Researcher: The surface this antibody Fv covers is an acidic helix with exposed leucines, plus the neighbouring strands and loops, on the sulfur relay protein TusB/DsrH from Aneurinibacillus migulanus.

The target sequence is MEKALFILSKQKDQIADDIIAETGNGTVVLVQDAVYRQNEWSLPVYAEKDDVEARGIRSRYELVEIEEILDLIELHSHVIVL

The starting design is VH: QVQLVQSGAEVKKPGSSVKVSCKASGGAFIIYAFSWVRQAPGQGLEWMGWILLFEDSTNYAQKFQGRVIITADESSNTAYMELNSLKSEDTAVYYCAKSRVSRSSDGILILPLYFSIWGQGTMVTVSS VL: DIVLTQTPLSLPVSLGDQASISCRSSQSVLLSNGDTSLHWYLQKPGQSPKLLIYKASDRYSGVPDRFSGSGSGTDFTLKISRVEAEDLGVYFCSQTSEDGRITFGAGTKLELK

Co-folded model of the target and the binder:
């Protein structure tokens, strides 16, 4: 089964939210200002560790390092940057 | 940082089985490729097999085919290696290691390449 | 399986020496995707192995620049420009073949004269 990796960089983007809700499978990775998000998706969601730390926040999502994001990119059939 | 913590040392009799655990702290467990590598006292490293959770696939070294079973439990972020029909020559330190992955040029295969993170090792002693 | 032959098996040195360790494979370790699947690890006494060099020549994060890897095809070399006490231990090369199987060289022990 083809799986999508969504890489989000913006704190607010209704189009991105709609696309992810319509897709129904895959993985979400939050980078940059997207790490502020509080969405409750049914998909696995991860936040990039350095971006969380640089902003001084507590992420509700499991943290991932850049090496793990590179592996996510290798593993997924499609990568969608929003 | 992701860390791999393995279960404690074990002493086993010939003919029995051992199951070693390897728990990952944090990170995206489902994407991990785990290898098991052993080292007999005073000897080199010997790859036993890997599991790639995302693809639900395993690969075993020919020497261990039929005796080794590598599994994982997503709910506990733990990988396991079970070695059956133990012999004295199976006395070794058993390591789990997380691999980086690479996709083949045709996009069909995902290959674990190198071991970026290693567990602390588990000594298994097989003696009568 | 691809056999990796390391030479020498033991390499006595004085601190500050250059050291050179060879790994030769029975077949090419160049994968169809262009990756050279030849990697180097250091195992210090009583410790787990640690990654030093991946894909023949790339240093892993935190590895000092006195370590360098080179080679292609079947012949590979790990060099240490100035050996320090923390570099002592056993060095292993490894490869992943196109079928996903992994092998290690027998190791090279770097030790004081």
């Amino acid at each position: 089964m083809e799986k999508a990796l969504f890489i989000l960089s913006k704190q607010k983007d209704q189009i991105a939210d709609d696309i992810i809700a319509e897709t129904g499978n895959g993985t979400v990775v939050l980078v940059q200002d997207a790490v502020y998000r509080q969405n409750e998706w049914s998909l696995p969601v991860y936040a990039e560790k350095d971006d969380v730390e640089a902003r001084g926040i507590r992420s509700r999502y499991e943290l991932v390092e850049i090496e793990e994001i590179l592996d996510l990119i290798e593993l997924h059939s499609h990568v969608i940057v929003l | 940082q992701v860390q791999l913590v393995q279960s404690g040392a074990e002493v086993k009799k010939p003919g029995s089985s051992v199951k070693v655990s390897c728990k990952a702290s944090g990170g995206a467990f489902i994407i991990y490729a785990f290898s098991w590598v052993r080292q007999a006292p005073g000897q080199g490293l010997e790859w036993m097999g890997w599991i790639l959770l995302f693809e639900d696939s395993t690969n075993y070294a020919q020497k261990f085919q039929g005796r080794v079973i590598i599994t994982a439990d997503e709910s506990s972020n733990t990988a396991y290696m079970e070695l059956n029909s133990l012999k004295s020559e199976d006395t070794a330190v058993y390591y789990c290691a997380k691999s980086r992955v690479s996709r083949s040029s045709d996009g069909i295969l995902i290959l674990p390449l190198y071991f970026s993170i290693w567990g602390q090792g588990t000594m298994v002693t097989v003696s009568s | 399986d691809i056999v990796l032959t390391q030479t020498p098996l033991s390499l006595p040195v004085s601190l500050g020496d250059q050291a050179s360790i060879s790994c030769r494979s029975s077949q090419s370790v160049l994968l169809s995707n262009g990756d050279t699947s030849l990697h180097w690890y250091l195992q210090k006494p009583g410790q787990s192995p640690k990654l030093l060099i991946y894909k023949a020549s790339d240093r892993y994060s935190g590895v000092p620049d006195r370590f360098s890897g080179s080679g292609s095809g079947t012949d590979f070399t790990l060099k240490i420009s100035r050996v320090e006490a923390e570099d002592l231990g056993v060095y292993f090369c490894s490869q992943t073949s196109e079928d996903g199987r992994i092998t290690f060289g027998a190791g090279t022990k770097l030790e004081l004269k």

How does the Fv sit there?

Modeller: All structures and effects here come from computation, not from experiment. Numbering runs sequentially along each chain; residues marked VH or VL are the binder's, and the rest are the target's. CDR-H1 lies across Tyr46, Glu68 and Leu72, CDR-H2 meets Lys3, Leu75 and His76, and CDR-H3 follows the helix from Glu67 to Leu75. VL Tyr60 hydrogen-bonds to Glu67.

Researcher: What happens in CDR-H1 with asparagine in place of VH Gly26 and phenylalanine in place of VH Tyr32?

Modeller: The pair is predicted to leave binding about the same, so the starting design remains the current lead. VH position 26 only grazes Glu62 with either residue. Lacking the tyrosine hydroxyl, phenylalanine loses the hydrogen bond to Glu68 and most of the packing there, apparently at little net cost.

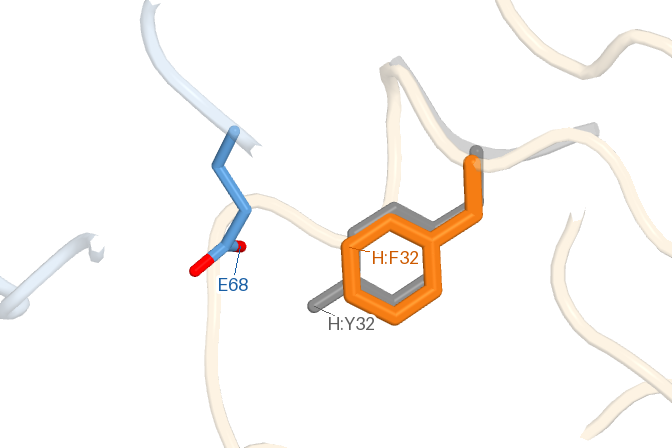
Phenylalanine in place of VH Tyr32 near Glu68, with the old side chain gray, the new one orange and target residues blue. Throughout, dashed lines are the polar contacts of just the one model drawn; the text follows the consensus of the predictions, so the two can differ.

Researcher: And leucine in place of VH Ile31, in the same loop?

Modeller: Predicted binding hardly moves, and the current lead stays. Leucine keeps the hydrophobic contacts with Leu72 and Leu75 but leaves Glu68, and VH Tyr32 loses its hydrogen bond to that glutamate. Either isomer seems to cover the two leucines adequately in this setting.

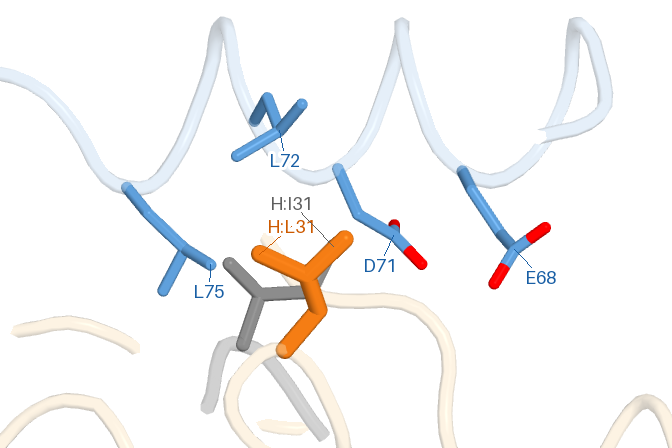
Leucine in place of VH Ile31, with Glu68, Asp71, Leu72 and Leu75.

Researcher: In CDR-H3, what about lysine in place of VH Arg103 with leucine in place of VH Ile110?

Modeller: Together they are predicted to strengthen binding, and this design becomes the current lead. Arginine hydrogen-bonds to the backbone of Glu74 and Leu75; lysine keeps the bond to the Glu74 backbone and rests against Leu75. The new leucine touches Leu75, as isoleucine does.

CDR-H1 also adjusts: VH Gly26 takes over the Glu62 bond from VH Gly27, which pairs with the Leu63 backbone, and VH Ile30 reaches Pro44. Meanwhile VH Ile31 leaves Glu68, and VH Lys98 loses its salt bridge to Asp71. Neither swap can be credited alone.

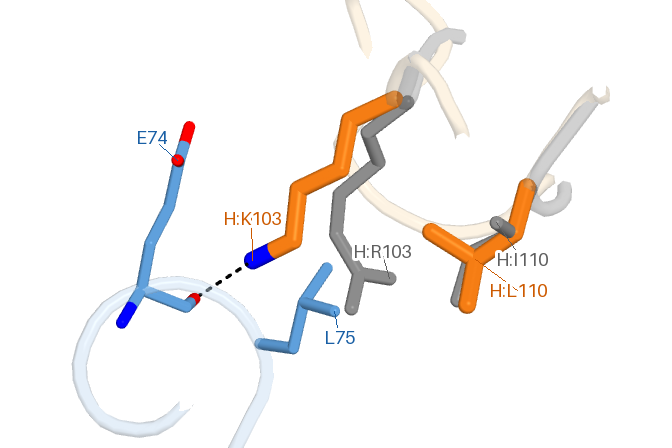
Lysine in place of VH Arg103 and leucine in place of VH Ile110 by Glu74 and Leu75, with the old binder laid onto the new pose.

Researcher: How does histidine in place of VH Ile30, in CDR-H1, fare?

Modeller: It is predicted to strengthen binding and joins the current lead. Isoleucine lies against the target's Thr27, Pro44 and Tyr46, bonding to Tyr46 through its backbone. Histidine keeps that packing and hydrogen-bonds to both Thr27 and Tyr46, so a polar ring probably suits this patch of hydroxyl-bearing side chains. VH Ile31 and VH Tyr32 now engage Asp71, while the VH Tyr32 bond to Glu68, the VH Gly26 bond to Glu62 and the VH Leu110 contact with Leu75 drop out.

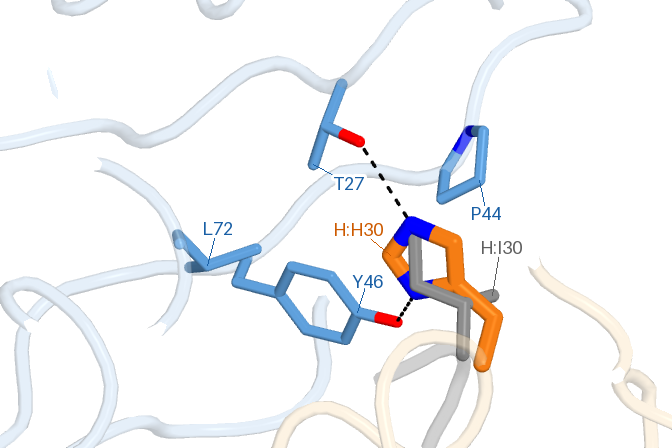
Histidine in place of VH Ile30, with the target's Thr27, Pro44, Tyr46 and Leu72.

Researcher: What does leucine in place of VH Phe54 do in CDR-H2?

Modeller: This swap is predicted to weaken binding and is not kept. Phenylalanine spans Lys3, Leu75 and His76. Leucine retains the first two contacts and the backbone hydrogen bond to Lys3, but misses His76. The broad ring seems to cover the end of the helix more fully.

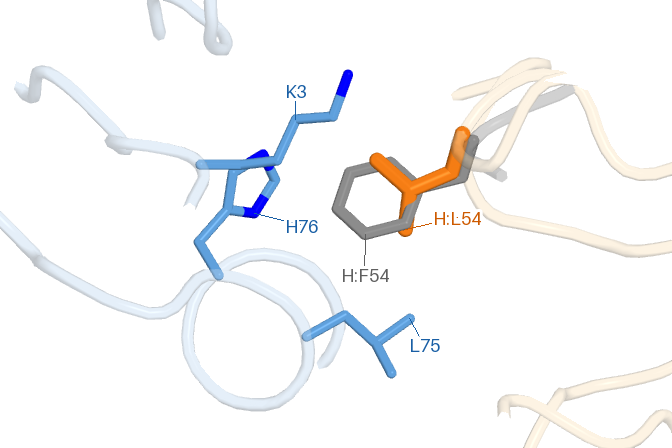
Leucine in place of VH Phe54, with Lys3, Leu75 and His76.

Researcher: And isoleucine in place of VH Lys103?

Modeller: The prediction is weaker binding, so lysine stays. Isoleucine still leans on Leu75, but its side chain cannot donate a hydrogen bond to the Glu74 backbone. Carbonyls near a helix's C-terminal end often lack partners, which may favor a long, positively charged donor here.

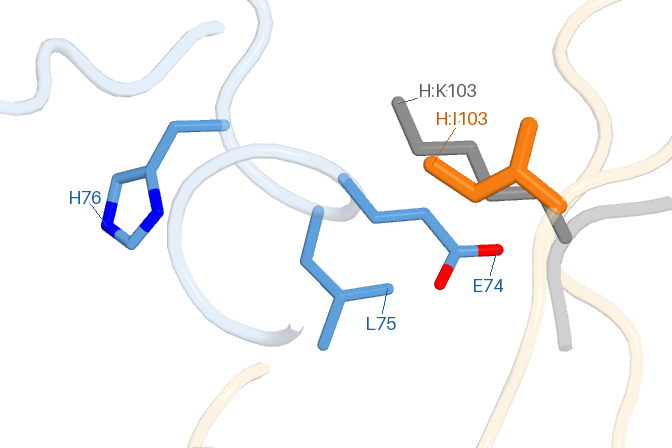
Isoleucine in place of VH Lys103, with Glu74, Leu75 and His76.

Researcher: What about leucine in place of VH Ile31 again, on the current lead?

Modeller: Here it is predicted to weaken binding sharply, and isoleucine stays. Both residues touch Asp71, Leu72 and Leu75, but with leucine, VH Tyr32 loses its bond and packing with Asp71, and VH Glu74 leaves Pro44. The different branching may disturb the loop in its new arrangement. A swap that is neutral in one background can be costly in another.

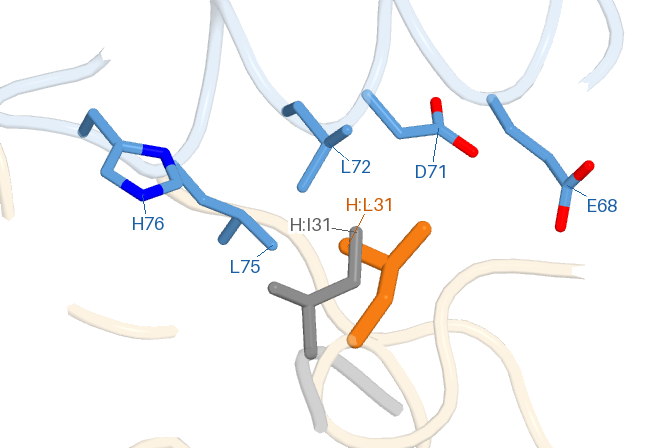
Leucine in place of VH Ile31, with Glu68, Asp71, Leu72, Leu75 and His76.

Researcher: Suppose CDR-H1 has valine in place of VH Ala28 and lysine in place of VH Tyr32.

Modeller: Much weaker binding is predicted, and neither is kept. Alanine nestles against Tyr46 and Leu72, with its backbone bonded to Glu68. Valine keeps that bond and Tyr46, but trades Leu72 for Glu62, Val64 and Glu68. Lysine exchanges tyrosine's hold on Asp71 for a salt bridge with Glu68. The pose shifts, and although VH Lys103 gains hydrogen bonds, VH His30 comes away from the target's Thr27 and Pro44. Either swap could be responsible.

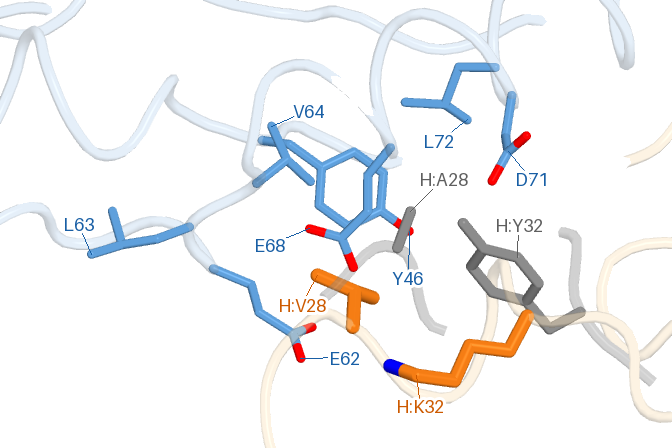
Valine in place of VH Ala28 and lysine in place of VH Tyr32, with Tyr46, Glu62, Leu63, Val64, Glu68, Asp71 and Leu72.

Researcher: What if valine in place of VH Ala28 comes with phenylalanine in place of VH Arg100, in CDR-H3?

Modeller: That combination is predicted to weaken binding greatly, leaving the current lead as it is. Valine keeps alanine's contacts and adds packing against Val64 and Glu68. Phenylalanine, being uncharged, forfeits arginine's salt bridges to Asp71 and Glu74 and only brushes Asp71. VH Val101 also leaves Leu75, and VH Glu74 and VH Asn77 lose their bonds to Tyr46 and Glu62. Lost charge pairing is a plausible cause, though valine may contribute.

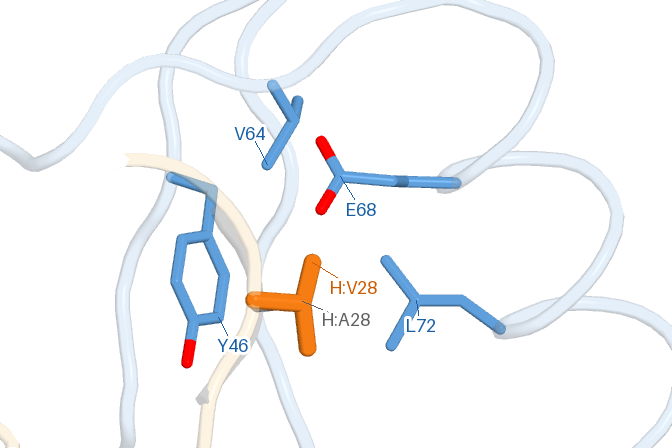
Valine in place of VH Ala28, with Tyr46, Val64, Glu68 and Leu72.

Researcher: How about isoleucine in place of VH Phe29, in CDR-H1?

Modeller: A large weakening of binding is predicted, so phenylalanine stays. Neither residue does more than skim Tyr46, so direct contact does not explain it. Elsewhere, VH Tyr32 moves from Asp71 to Glu68 and VH Glu74 leaves Pro44, while VH Gly26 regains Glu62. Phenylalanine at this position commonly supports the loop from within, and it may do so here.

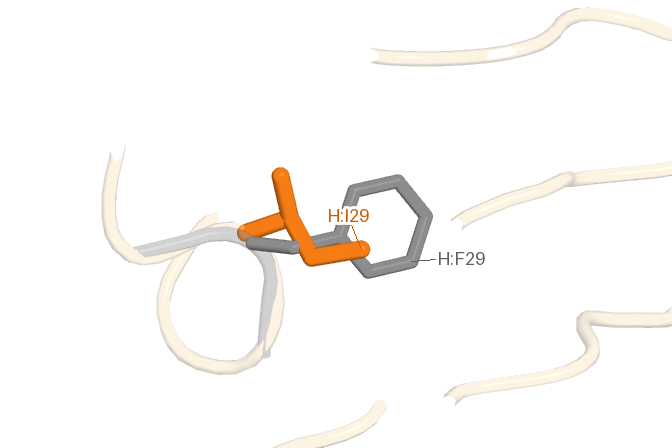
Isoleucine in place of VH Phe29, with no target residue close enough to draw.

Researcher: And leucine in place of VH Phe29?

Modeller: Leucine is predicted to weaken binding too, though less severely, and is set aside. It likewise only skims Tyr46, while VH Glu74 loses its contacts with Pro44 and Tyr46. Both swaps fit the idea that the ring holds the surrounding binder residues in position.

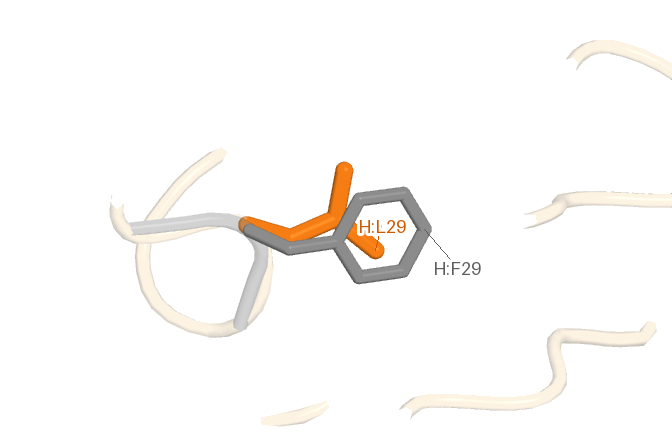
Leucine in place of VH Phe29, with no target residue near enough to show.

Researcher: What comes of asparagine in place of VH Phe54?

Modeller: It is predicted to weaken binding markedly and is dropped. No reliable pose emerges, so its contacts cannot be described. A small polar amide is probably a poor substitute for a ring spanning Lys3, Leu75 and His76, consistent with the milder loss from leucine, which is still hydrophobic.

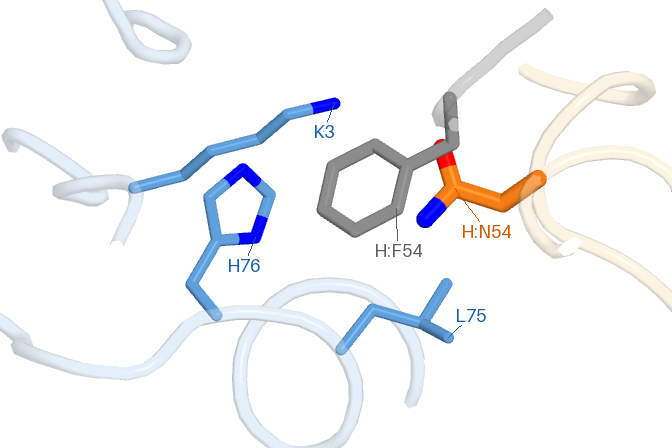
Asparagine in place of VH Phe54, with Lys3, Leu75 and His76.

Researcher: And alanine in place of VH Arg100?

Modeller: Binding is predicted to weaken, so arginine remains. The salt bridges to Asp71 and Glu74 disappear, and alanine makes no consistent contact with the target. This single swap supports the inference that the acidic pair wants a long, positive side chain.

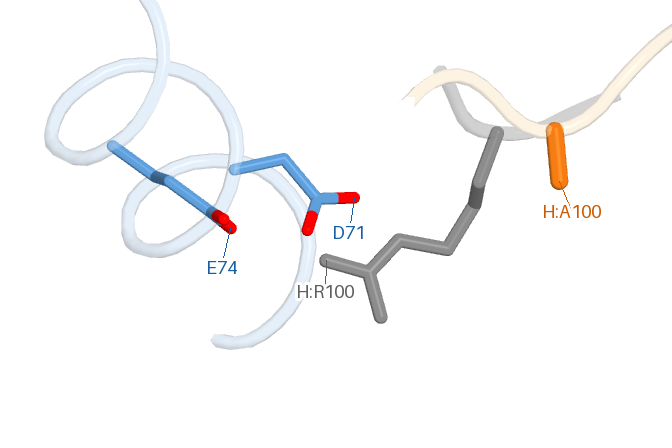
Alanine in place of VH Arg100, with Asp71 and Glu74.

Researcher: What about aspartate in place of VH Ala28?

Modeller: The predictions give far weaker binding, and alanine stays. The placement of the Fv becomes uncertain. Aspartate would bring a negative charge to alanine's spot against Tyr46 and Leu72, close to Glu68, so both repulsion and the cost of burying a charge are plausible.

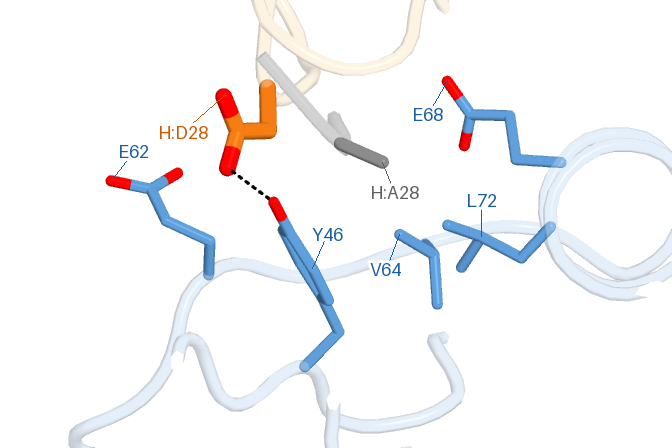
Aspartate in place of VH Ala28, with Tyr46, Glu62, Val64, Glu68 and Leu72.

Researcher: And tyrosine in place of VH Ala28 with alanine in place of VH Ile31?

Modeller: This design is predicted to weaken binding substantially and is not carried forward. Again there is no dependable pose. Tyrosine may crowd the space by Tyr46 and Leu72, while alanine may be too short to cover Asp71, Leu72 and Leu75. The two effects cannot be separated.

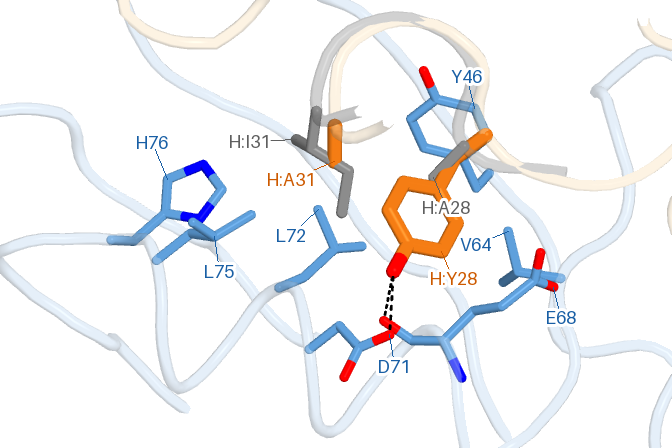
Tyrosine in place of VH Ala28 and alanine in place of VH Ile31, with Tyr46, Val64, Glu68, Asp71, Leu72, Leu75 and His76.

Researcher: What does threonine in place of VH Gly27 do in that loop?

Modeller: Threonine is predicted to strengthen binding and enters the current lead. Glycine's backbone bond to Leu63 gives way to a hydrogen bond with Glu68, a natural partner for a hydroxyl. VH Gly26 bonds to Glu62, the VH Phe29 backbone bonds to Tyr46, and VH Tyr32 settles against Glu68, though VH Glu74 loses its Tyr46 bond. Replacing a flexible glycine may also steady the loop.

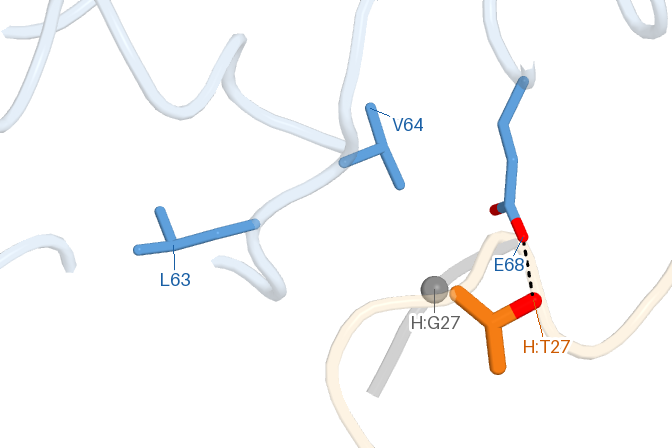
Threonine in place of VH Gly27, with Leu63, Val64 and Glu68.

Researcher: How about tyrosine in place of VH Thr27 with arginine in place of VH Lys103?

Modeller: The pair is predicted to weaken binding heavily, so the current lead stands. Tyrosine lies against Leu63 and Glu65 and bonds to Glu68 only through its backbone. Arginine bonds to the Glu74 and Leu75 backbone and rests on Leu75, where lysine now makes only glancing contact. These added contacts do not explain the loss; giving up threonine's side-chain bond might, but neither swap is isolated.

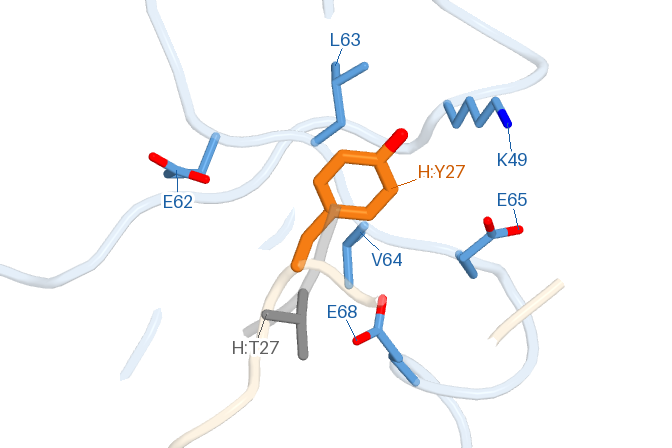
Tyrosine in place of VH Thr27, with Lys49, Glu62, Leu63, Val64, Glu65 and Glu68.

Researcher: Which design is best overall, and what does this target want?

Modeller: The best carries VH Thr27, VH His30, VH Lys103 and VH Leu110. It is predicted to bind far more strongly than the start, with moderate confidence in the interface.

Its sequence is VH: QVQLVQSGAEVKKPGSSVKVSCKASGTAFHIYAFSWVRQAPGQGLEWMGWILLFEDSTNYAQKFQGRVIITADESSNTAYMELNSLKSEDTAVYYCAKSRVSKSSDGILLLPLYFSIWGQGTMVTVSS VL: DIVLTQTPLSLPVSLGDQASISCRSSQSVLLSNGDTSLHWYLQKPGQSPKLLIYKASDRYSGVPDRFSGSGSGTDFTLKISRVEAEDLGVYFCSQTSEDGRITFGAGTKLELK

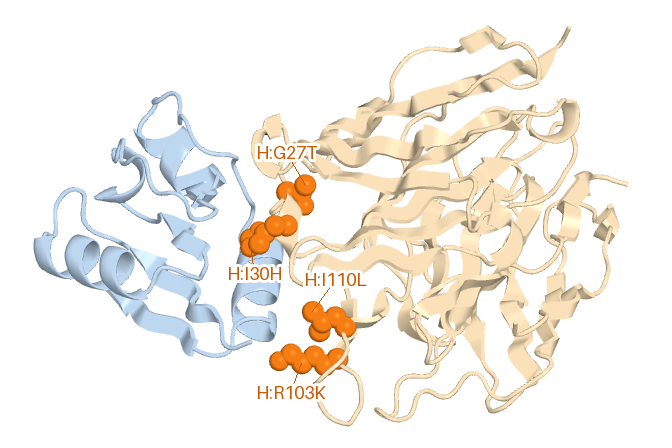
The final complex, with the target pale blue, the binder pale orange and side chains that differ from the start as orange spheres.

Modeller: The predictions favor an interface carried by VH, especially CDR-H1. They favor a small hydrogen-bond donor at VH 27 for Glu68, alanine at VH 28 against Tyr46 and Leu72, and histidine at VH 30 for the target's Thr27, Pro44 and Tyr46. Phenylalanine at VH 29 probably supports the loop, while VH Ile31 and VH Tyr32 cover the helix. Beyond that loop, they favor an aromatic ring at VH 54 across Lys3, Leu75 and His76, arginine at VH 100 for Asp71 and Glu74, and lysine over isoleucine at VH 103.

They argue against negative charge at VH 28 and probably bulk there too, against aliphatic replacements at VH 29, against smaller side chains at VH 54, and against removing the charge at VH 100. Even a swap between isomers, as at VH 31, needs judging afresh once its neighbours change.